The target is a zinc finger protein from Streptomyces: MTEIVVYELDRPAAAPGGTQRRVRRVHVAPAAPGSHTVAGPRTLCGKDTFAMETTGLRPSEHPGEPWYPTEHASVACPDCDAVMEV

The starting binder is a nanobody, numbered sequentially along its chain: QVQLVESGGGLVQPGGSLRLSCAASGFTFSDYWMNWYRQVPGQGLEWVTSIRDESRIYYADSVKGRFTVSRDNPKSTVSLQMNSLKPEDTGVYYCMAIDYYDPDNEHWGQGTQVTVSS

Backbone model:
């Protein structure tokens, strides 16, 4: 099964100096049928991927590393994380 | 009432060292990821490092090998040891705490200035 990392984006936040949209949560979704680059309709934790940003990151290509990008580790979805550990 | 208070910033020469500290209160410290970000003049906010526990410590490539983050859960503190400082490390350093289960539960300190200059 190919999984693809997807970002749940925030509205502009009160973070210092920024109005840029930030990554609110990092999820992982199975790829859509017949694709390695398009996220399927739901994350492993069951959330709709409709409004999420699809990344180019596929965890199966980096075994032994965290499934999430490390700069976003603090917002990695705990439920997706639990599924990825099984 | 949640507070994060950074300290330890200052003026240092290139190649020098500083140790930043962040004192936290008003939440269950051990439940949170702790992060350091920096605001570099003329640039946006840059992620520096994150720590959850002894096995989940991550660094930006630009600081790997020079910076070491640590946390003391009983004292509700996170520290950033910065060695081999360069002029490009100049900026305001912010401590940020975020709840593992609720990313809307995000708290920022007011920052501490670090200046690396001859």
């Amino acid at each position: 099964m190919t999984e693809i990392v997807v970002y749940e984006l925030d509205r502009p936040a009160a973070a210092p100096g920024g109005t840029q949209r930030r990554v609110r949560r990092v999820h992982v979704a199975p790829a859509a049928p017949g694709s390695h680059t398009v996220a399927g309709p739901r994350t492993l934790c069951g959330k709709d991927t409709f409004a999420m940003e699809t990344t180019g990151l596929r965890p199966s290509e980096h075994p032994g590393e965290p499934w999430y990008p490390t700069e976003h580790a603090s917002v990695a979805c705990p439920d997706c994380d639990a599924v990825m550990e099984v | 009432q949640v507070q994060l208070v950074e300290s330890g910033g200052g003026l240092v020469q290139p190649g020098g060292s500083l140790r930043l500290s962040c004192a936290a209160s008003g939440f269950t410290f051990s439940d949170y990821w702790m992060n350091w970000y920096r605001q570099v003049p003329g640039q946006g906010l840059e992620w520096v490092t994150s720590i959850r526990d002894e096995s989940r410590i991550y660094y930006a490539d630009s600081v790997k090998g020079r910076f070491t983050v640590s946390r003391d859960n009983p004292k509700s503190t996170v520290s950033l040891q910065m060695n081999s400082l360069k002029p490009e490390d100049t900026g305001v350093y912010y401590c940020m705490a975020i709840d593992y289960y609720d990313p809307d539960n995000e708290h920022w300190g007011q920052g501490t200035q670090v200046t690396v200059s001859s």

All structures and binding outcomes here are computational predictions, and none has been measured.

Problem: If the M96→L/Y100→R variant of the binder were made, would it lose grip on the target?

Solution: No, its predicted grip tightens. In CDR3, M96 only grazes target R22, whereas L96 rests against target R21. R100 gives up the tyrosine's backbone hydrogen bond to target R25 and most of its contact with target P78. The pose shifts: binder Y37 meets target R21, binder P103 replaces Y101 against target P78, and binder R56 pairs with target E85, while binder E106 releases target R22. The gain may come from this resettling, and both mutations carry forward in the best design so far, the incumbent.

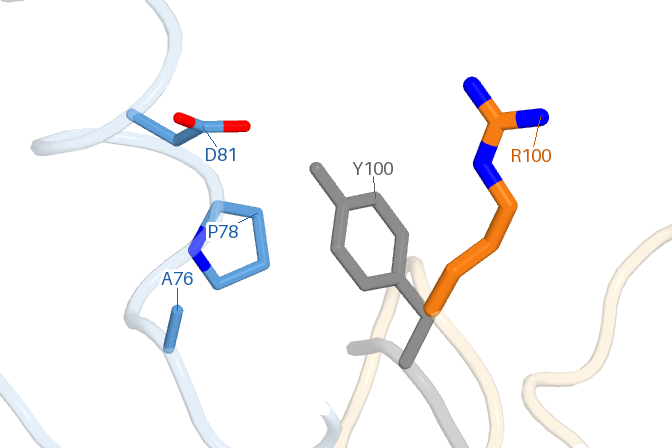
Y100→R is shown with the old side chain gray, the new one orange, and target A76, P78 and D81 blue. Here and below, any dashes link polar atoms that lie close in one sampled model; only those that persist from model to model count as bonds in the text.

Problem: Is the P103→Q/E106→V variant worse at binding than the incumbent?

Solution: Yes, it is predicted to be far worse. In CDR3, P103 lies against target R25 and P78, and E106 forms a salt bridge with target R21. The variant has no reliable pose, plausibly because glutamine relaxes the loop and valine cannot pair with arginine.

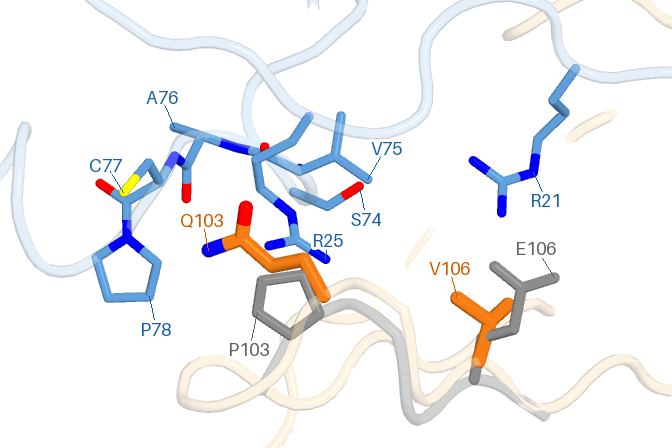
P103→Q/E106→V is overlaid on the earlier pose near target R21, R25 and P78.

Problem: What does R56→M/R100→K do to target engagement?

Solution: Much weaker engagement is predicted. Neutral methionine loses the CDR2 salt bridge to target E85, and K100 remains peripheral. As the binder shifts, its R52 gains hydrogen bonds, but its W33, Y37 and P103 lose packing, apparently a poor exchange.

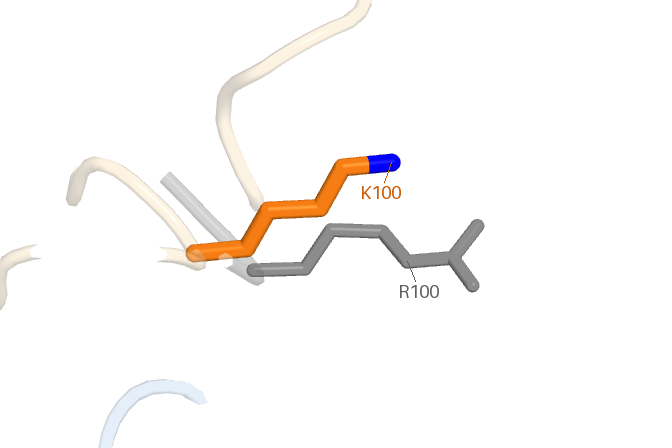
R100→K is shown with no target residue close enough to draw.

Problem: With Y101→F/D104→E, is binding tightened or loosened?

Solution: Greatly loosened, by the look of the prediction. Binder Y101 only brushes target P78, but D104 bridges target R24 and R25. No dependable pose emerges. Glutamate's extra carbon may misplace the charge, though the missing tyrosine hydroxyl could also matter.

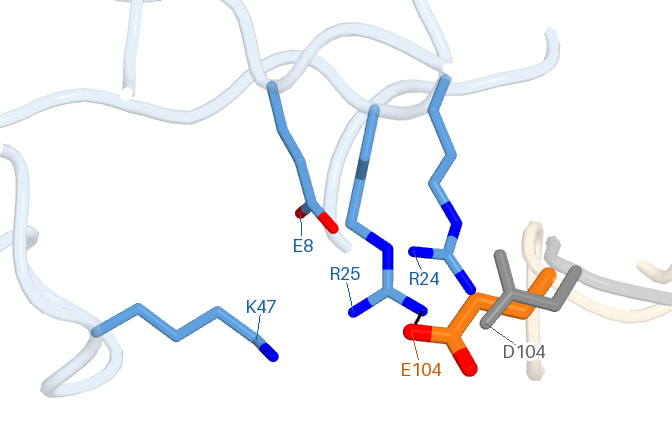
D104→E appears with target E8, R24, R25 and K47.

Problem: Hypothetically, would N35→A/Y58→G/E106→L make binding worse or better?

Solution: Far worse, as computed. Binder N35, in CDR1, hydrogen-bonds to target S74, while Y58, in CDR2, covers target P66, Y68, T70 and A73. The mutations strip away that amide, that ring and the charge facing target R21, and the binder finds no settled position.

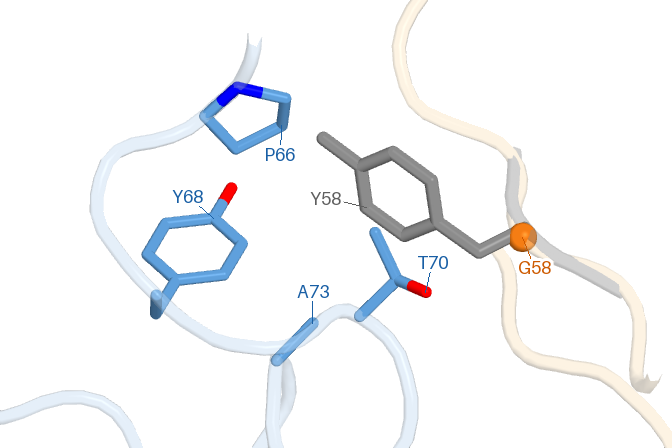
Y58→G is overlaid on the earlier pose beside target P66, Y68, T70 and A73.

Problem: True or false: relative to the incumbent, W33→K/L96→V would favor binding.

Solution: False; it is expected to disfavor binding strongly. Binder W33 leans on target A73 and S74, and L96 on target R21. The new contacts are uncertain, but lysine may be unwelcome near an arginine-rich surface, and valine may fall short.

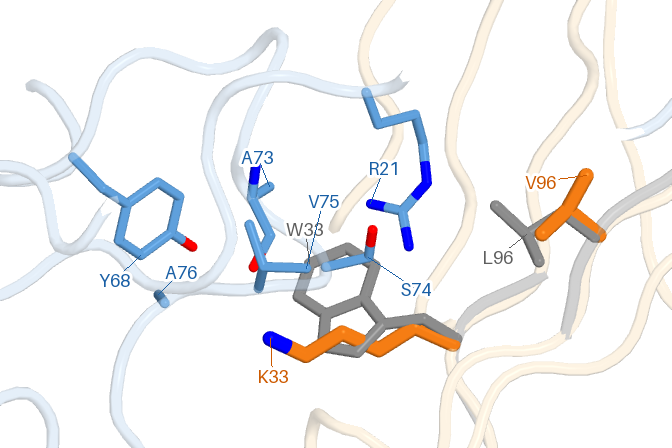
W33→K/L96→V is overlaid on the earlier pose near target R21, A73 and S74.

Problem: Would the W33→T/E106→W variant lose grip?

Solution: Yes, its modelled grip loosens sharply, with no trustworthy pose. Threonine offers target A73 and S74 less surface, and a bulky neutral ring replaces the acid paired with target R21. Either could be responsible.

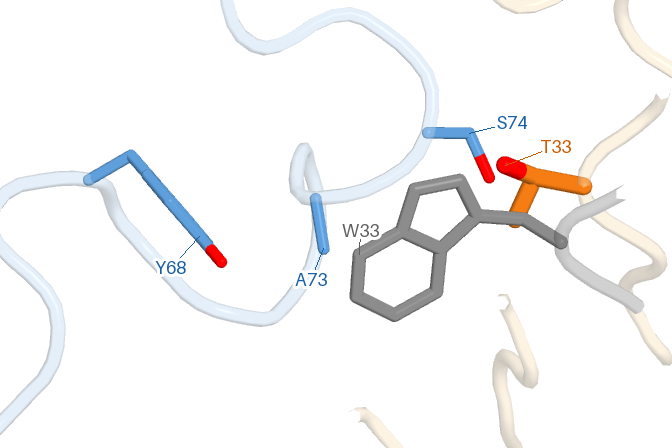
W33→T appears with target Y68, A73 and S74.

Problem: Is N35→H/Y58→V/Y101→R worse at binding than the incumbent?

Solution: Yes, far worse in the prediction, which cannot place it reliably. Histidine may spoil the hydrogen bond to target S74, and valine cannot reproduce tyrosine's broad packing or its hydrogen bond to target Y68. R101 also adds positive charge where tyrosine skims target P78.

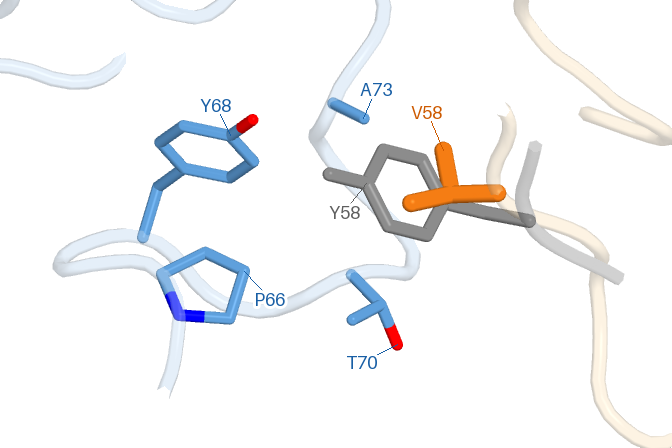
Y58→V appears with target P66, Y68, T70 and A73.

Problem: What follows from I98→L/Y101→F for target engagement?

Solution: Engagement is expected to weaken greatly. Binder I98 sits against target S74, with Y101 at the edge of target P78. Both mutations are conservative, yet no convincing pose remains, and the contacts do not explain why.

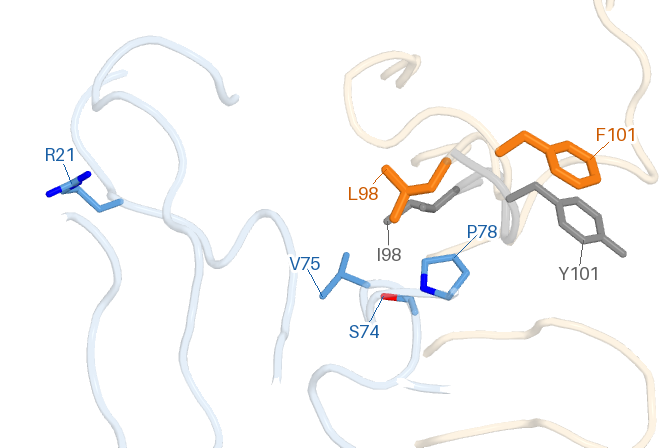
I98→L/Y101→F appears with target R21, S74, V75 and P78.

Problem: Does Y58→F/I98→P/D104→Q tighten or loosen binding?

Solution: It loosens predicted binding considerably. F58 keeps the ring's packing but loses the hydrogen bond to target Y68, and P98 touches target V75 as well as S74. Neutral Q104 forfeits the salt bridges to target R24 and R25, and binder R56 parts from target E85. Packing seemingly cannot make up for these polar losses.

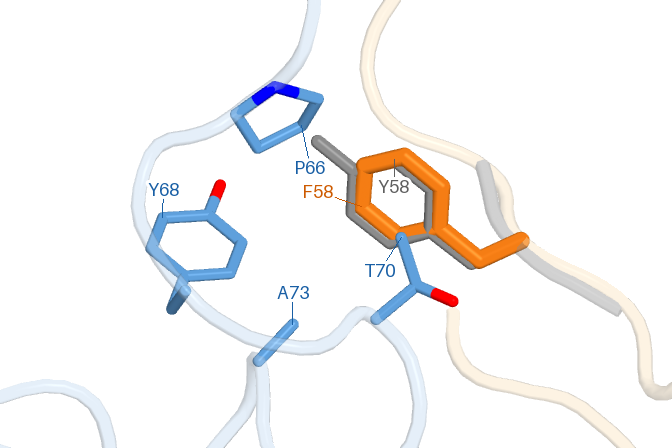
Y58→F appears with target P66, Y68, T70 and A73.

Problem: Would R56→I/D104→E make this a worse binder or a better one?

Solution: Much worse, by computation, and its pose is unresolved. Isoleucine cannot pair with target E85, and the acid facing target R24 and R25 grows longer. Glutamate at 104 is again suspect, though it again has company.

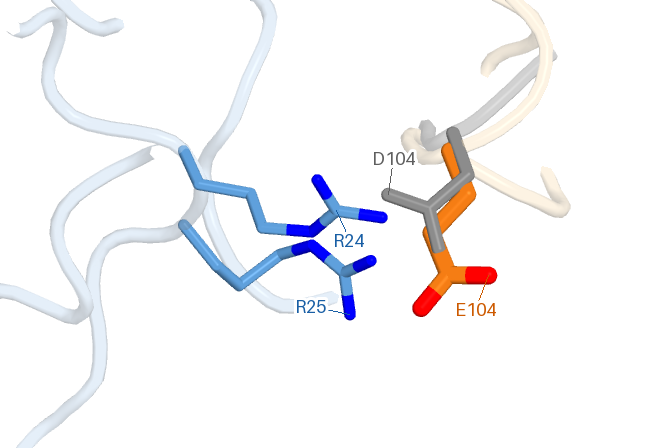
D104→E appears with target R24 and R25.

Problem: True or false: W33→D/I98→V/R100→A would favor binding over the incumbent.

Solution: True, predicted binding improves. D33 keeps little of tryptophan's contact with target A73 and S74, V98 still rests on target S74, and A100, like the arginine, hardly reaches target P78. Binder Y37 leaves target R21, but binder R52 and R56 now pair with target D81, and R52 hydrogen-bonds to target Y68. Smaller side chains may let CDR2 settle, and a more negative binder may suit the target's arginines. No single mutation can claim the credit, and all three enter the new incumbent.

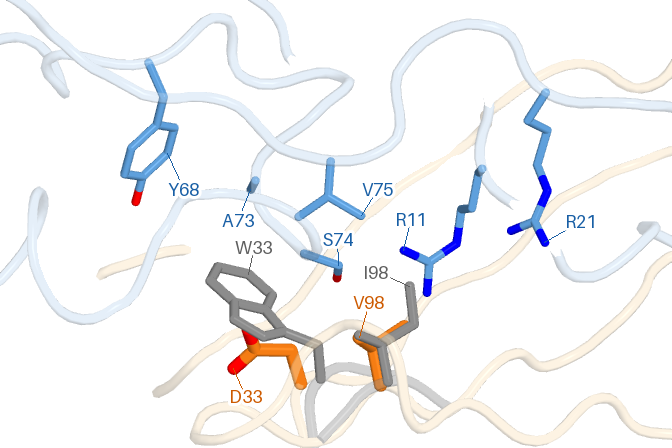
W33→D/I98→V appears with target R11, R21, Y68, A73 and S74.

Problem: If N35→D/Y101→I/P103→K were made, would the binder lose grip?

Solution: Yes, a large loss is predicted, with no clear pose. Binder P103 now makes a backbone hydrogen bond to target R11 besides touching target R25 and P78, so lysine may be repelled there. D35 alters the partner of target S74, and I101 removes a ring near target P78.

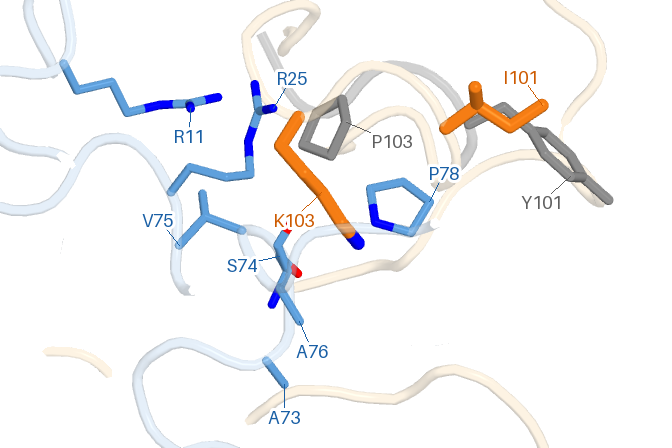
Y101→I/P103→K is overlaid on the earlier pose near target R11, R25 and P78.

Problem: Is D33→A/N35→S worse at binding than the incumbent?

Solution: Yes, it is computed to be far worse and lacks a firm pose. Serine may be too short to inherit asparagine's hydrogen bond to target S74. D33 only skims target A73 and S74, but its charge could still count.

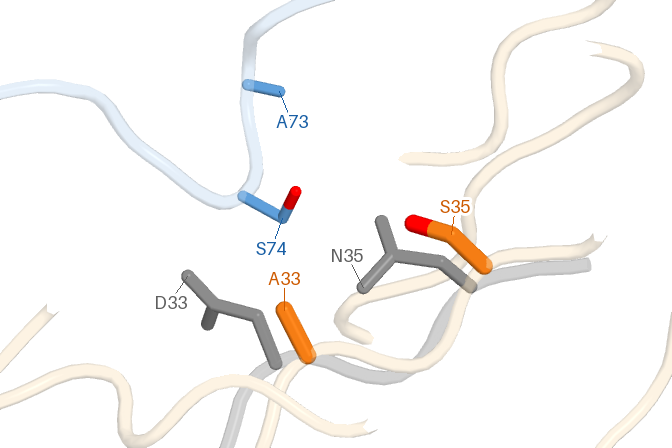
D33→A/N35→S appears with target A73 and S74.

Problem: How does D33→S/P103→L affect target engagement?

Solution: Predicted engagement is much weaker, and the placement uncertain. Leucine is nonpolar but lacks the ring that may shape CDR3 against target R11, R25 and P78. Serine meanwhile removes the charge near target S74.

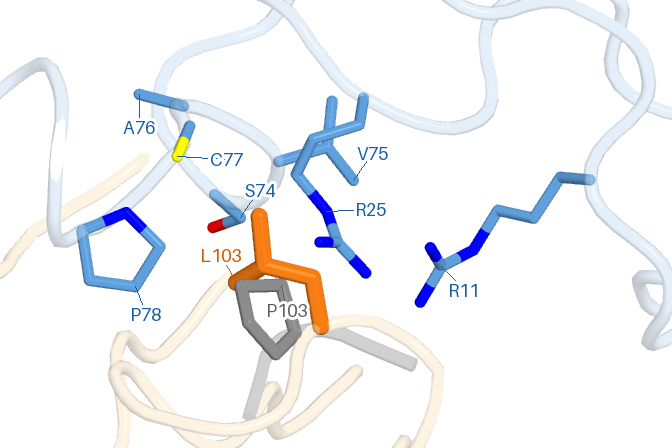
P103→L is overlaid on the earlier pose beside target R11, R25 and P78.

Problem: With D33→E/E106→G, is binding tightened or loosened?

Solution: Severely loosened, as modelled, with no credible pose. Binder E106 now bridges target R11 and R21, which glycine cannot do. That seems the likelier cause, although the longer acid near target A73 and S74 may contribute.

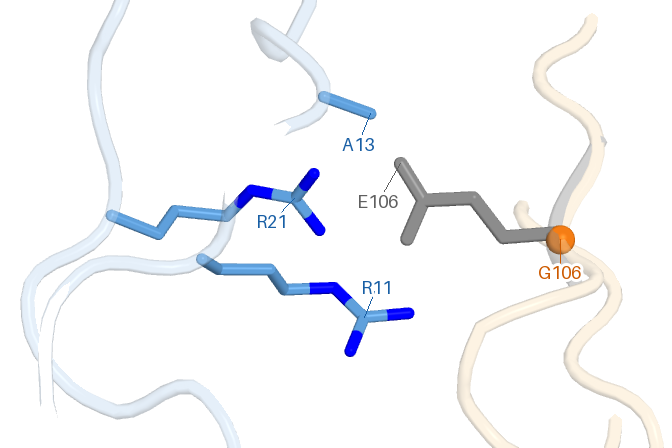
E106→G is overlaid on the earlier pose beside target R11, A13 and R21.

Problem: Would S50→T/V98→S make binding worse or better?

Solution: Far worse is the prediction. Binder S50, in CDR2, grazes target S74, and V98 presses against it. The new arrangement is unclear, but threonine may crowd this spot while serine takes away nonpolar packing.

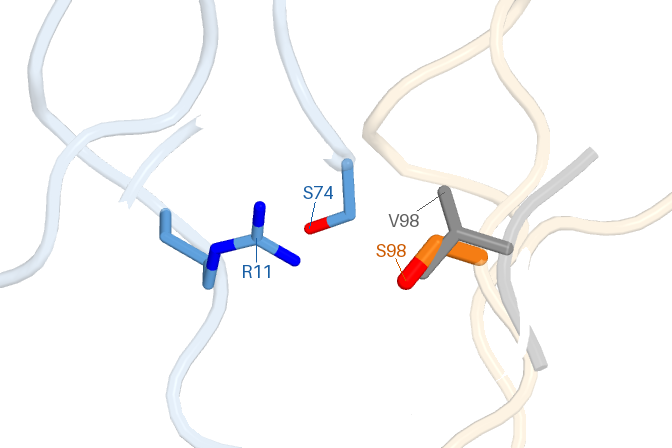
V98→S appears with target R11 and S74.

Problem: True or false: D33→G/L96→I/Y101→R would favor binding over the incumbent.

Solution: False; it is predicted to disfavor binding heavily, leaving no assured pose. The replaced residues make only glancing contact, with target A73 and S74, R21, and P78 respectively, so contacts explain little. The shift toward positive charge may hurt.

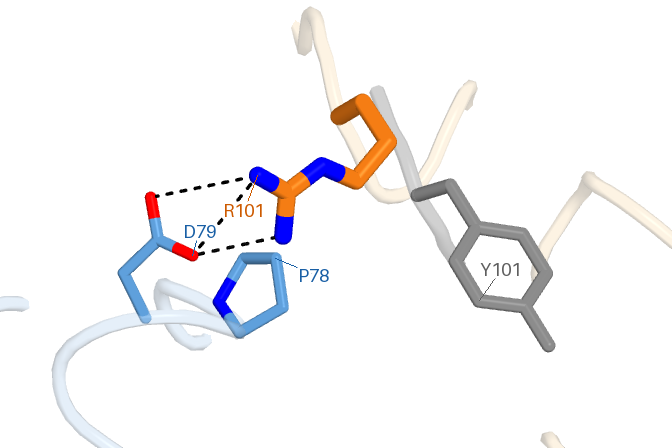
Y101→R appears with target P78 and D79.

Problem: Would the D33→T/P103→K/D104→E variant lose grip?

Solution: Yes, its expected grip is far looser and its pose undetermined. Binder D104 now pairs with target R11, R24 and R25. Lengthening it and replacing the neighboring proline with lysine may disrupt that network, while T33 removes a negative charge near target S74.

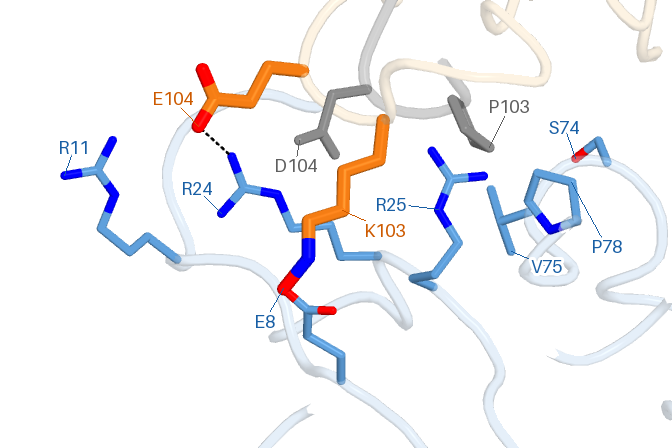
P103→K/D104→E appears with target R11, R24, R25 and P78.

The best design overall carries W33→D/M96→L/I98→V/Y100→A and is predicted, with a confident pose, to bind far better than the start: QVQLVESGGGLVQPGGSLRLSCAASGFTFSDYDMNWYRQVPGQGLEWVTSIRDESRIYYADSVKGRFTVSRDNPKSTVSLQMNSLKPEDTGVYYCLAVDAYDPDNEHWGQGTQVTVSS

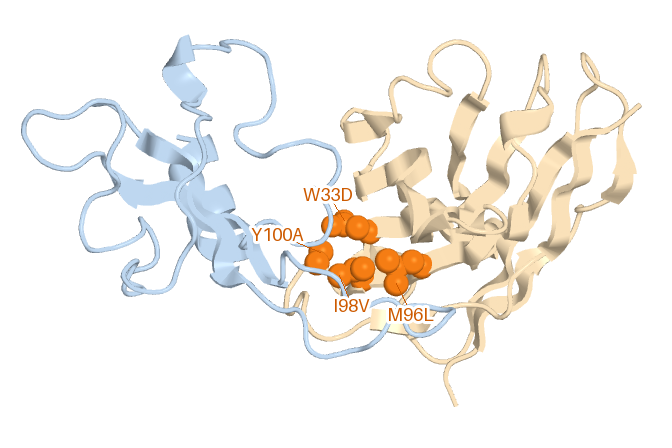
The final complex shows the target in pale blue and the binder in pale orange, with side chains that differ from the start as orange spheres.

The predictions favor a binder that meets target R11, R21, R24 and R25 with acids in CDR3, aspartate at 104 and glutamate at 106, beside proline at 103. Positive charge is favored in CDR2, where R52 and R56 reach target D81. Binder Y58 supplies both a ring and a hydrogen bond to the patch around target Y68, while N35 and a compact nonpolar residue at 98 hold target S74. Framework aromatics complete the surface, with W47 on target T70 and E71, and Y94 and W108 around target P16.

Leucine at 96, aspartate at 33 and alanine at 100 are favored as parts of combinations. Since every variant bundles mutations, the cautions are also inferences: the predictions discourage neutralizing the CDR3 acids, lengthening D104, replacing P103, N35 or Y58, and adding positive charge at 101 or 103.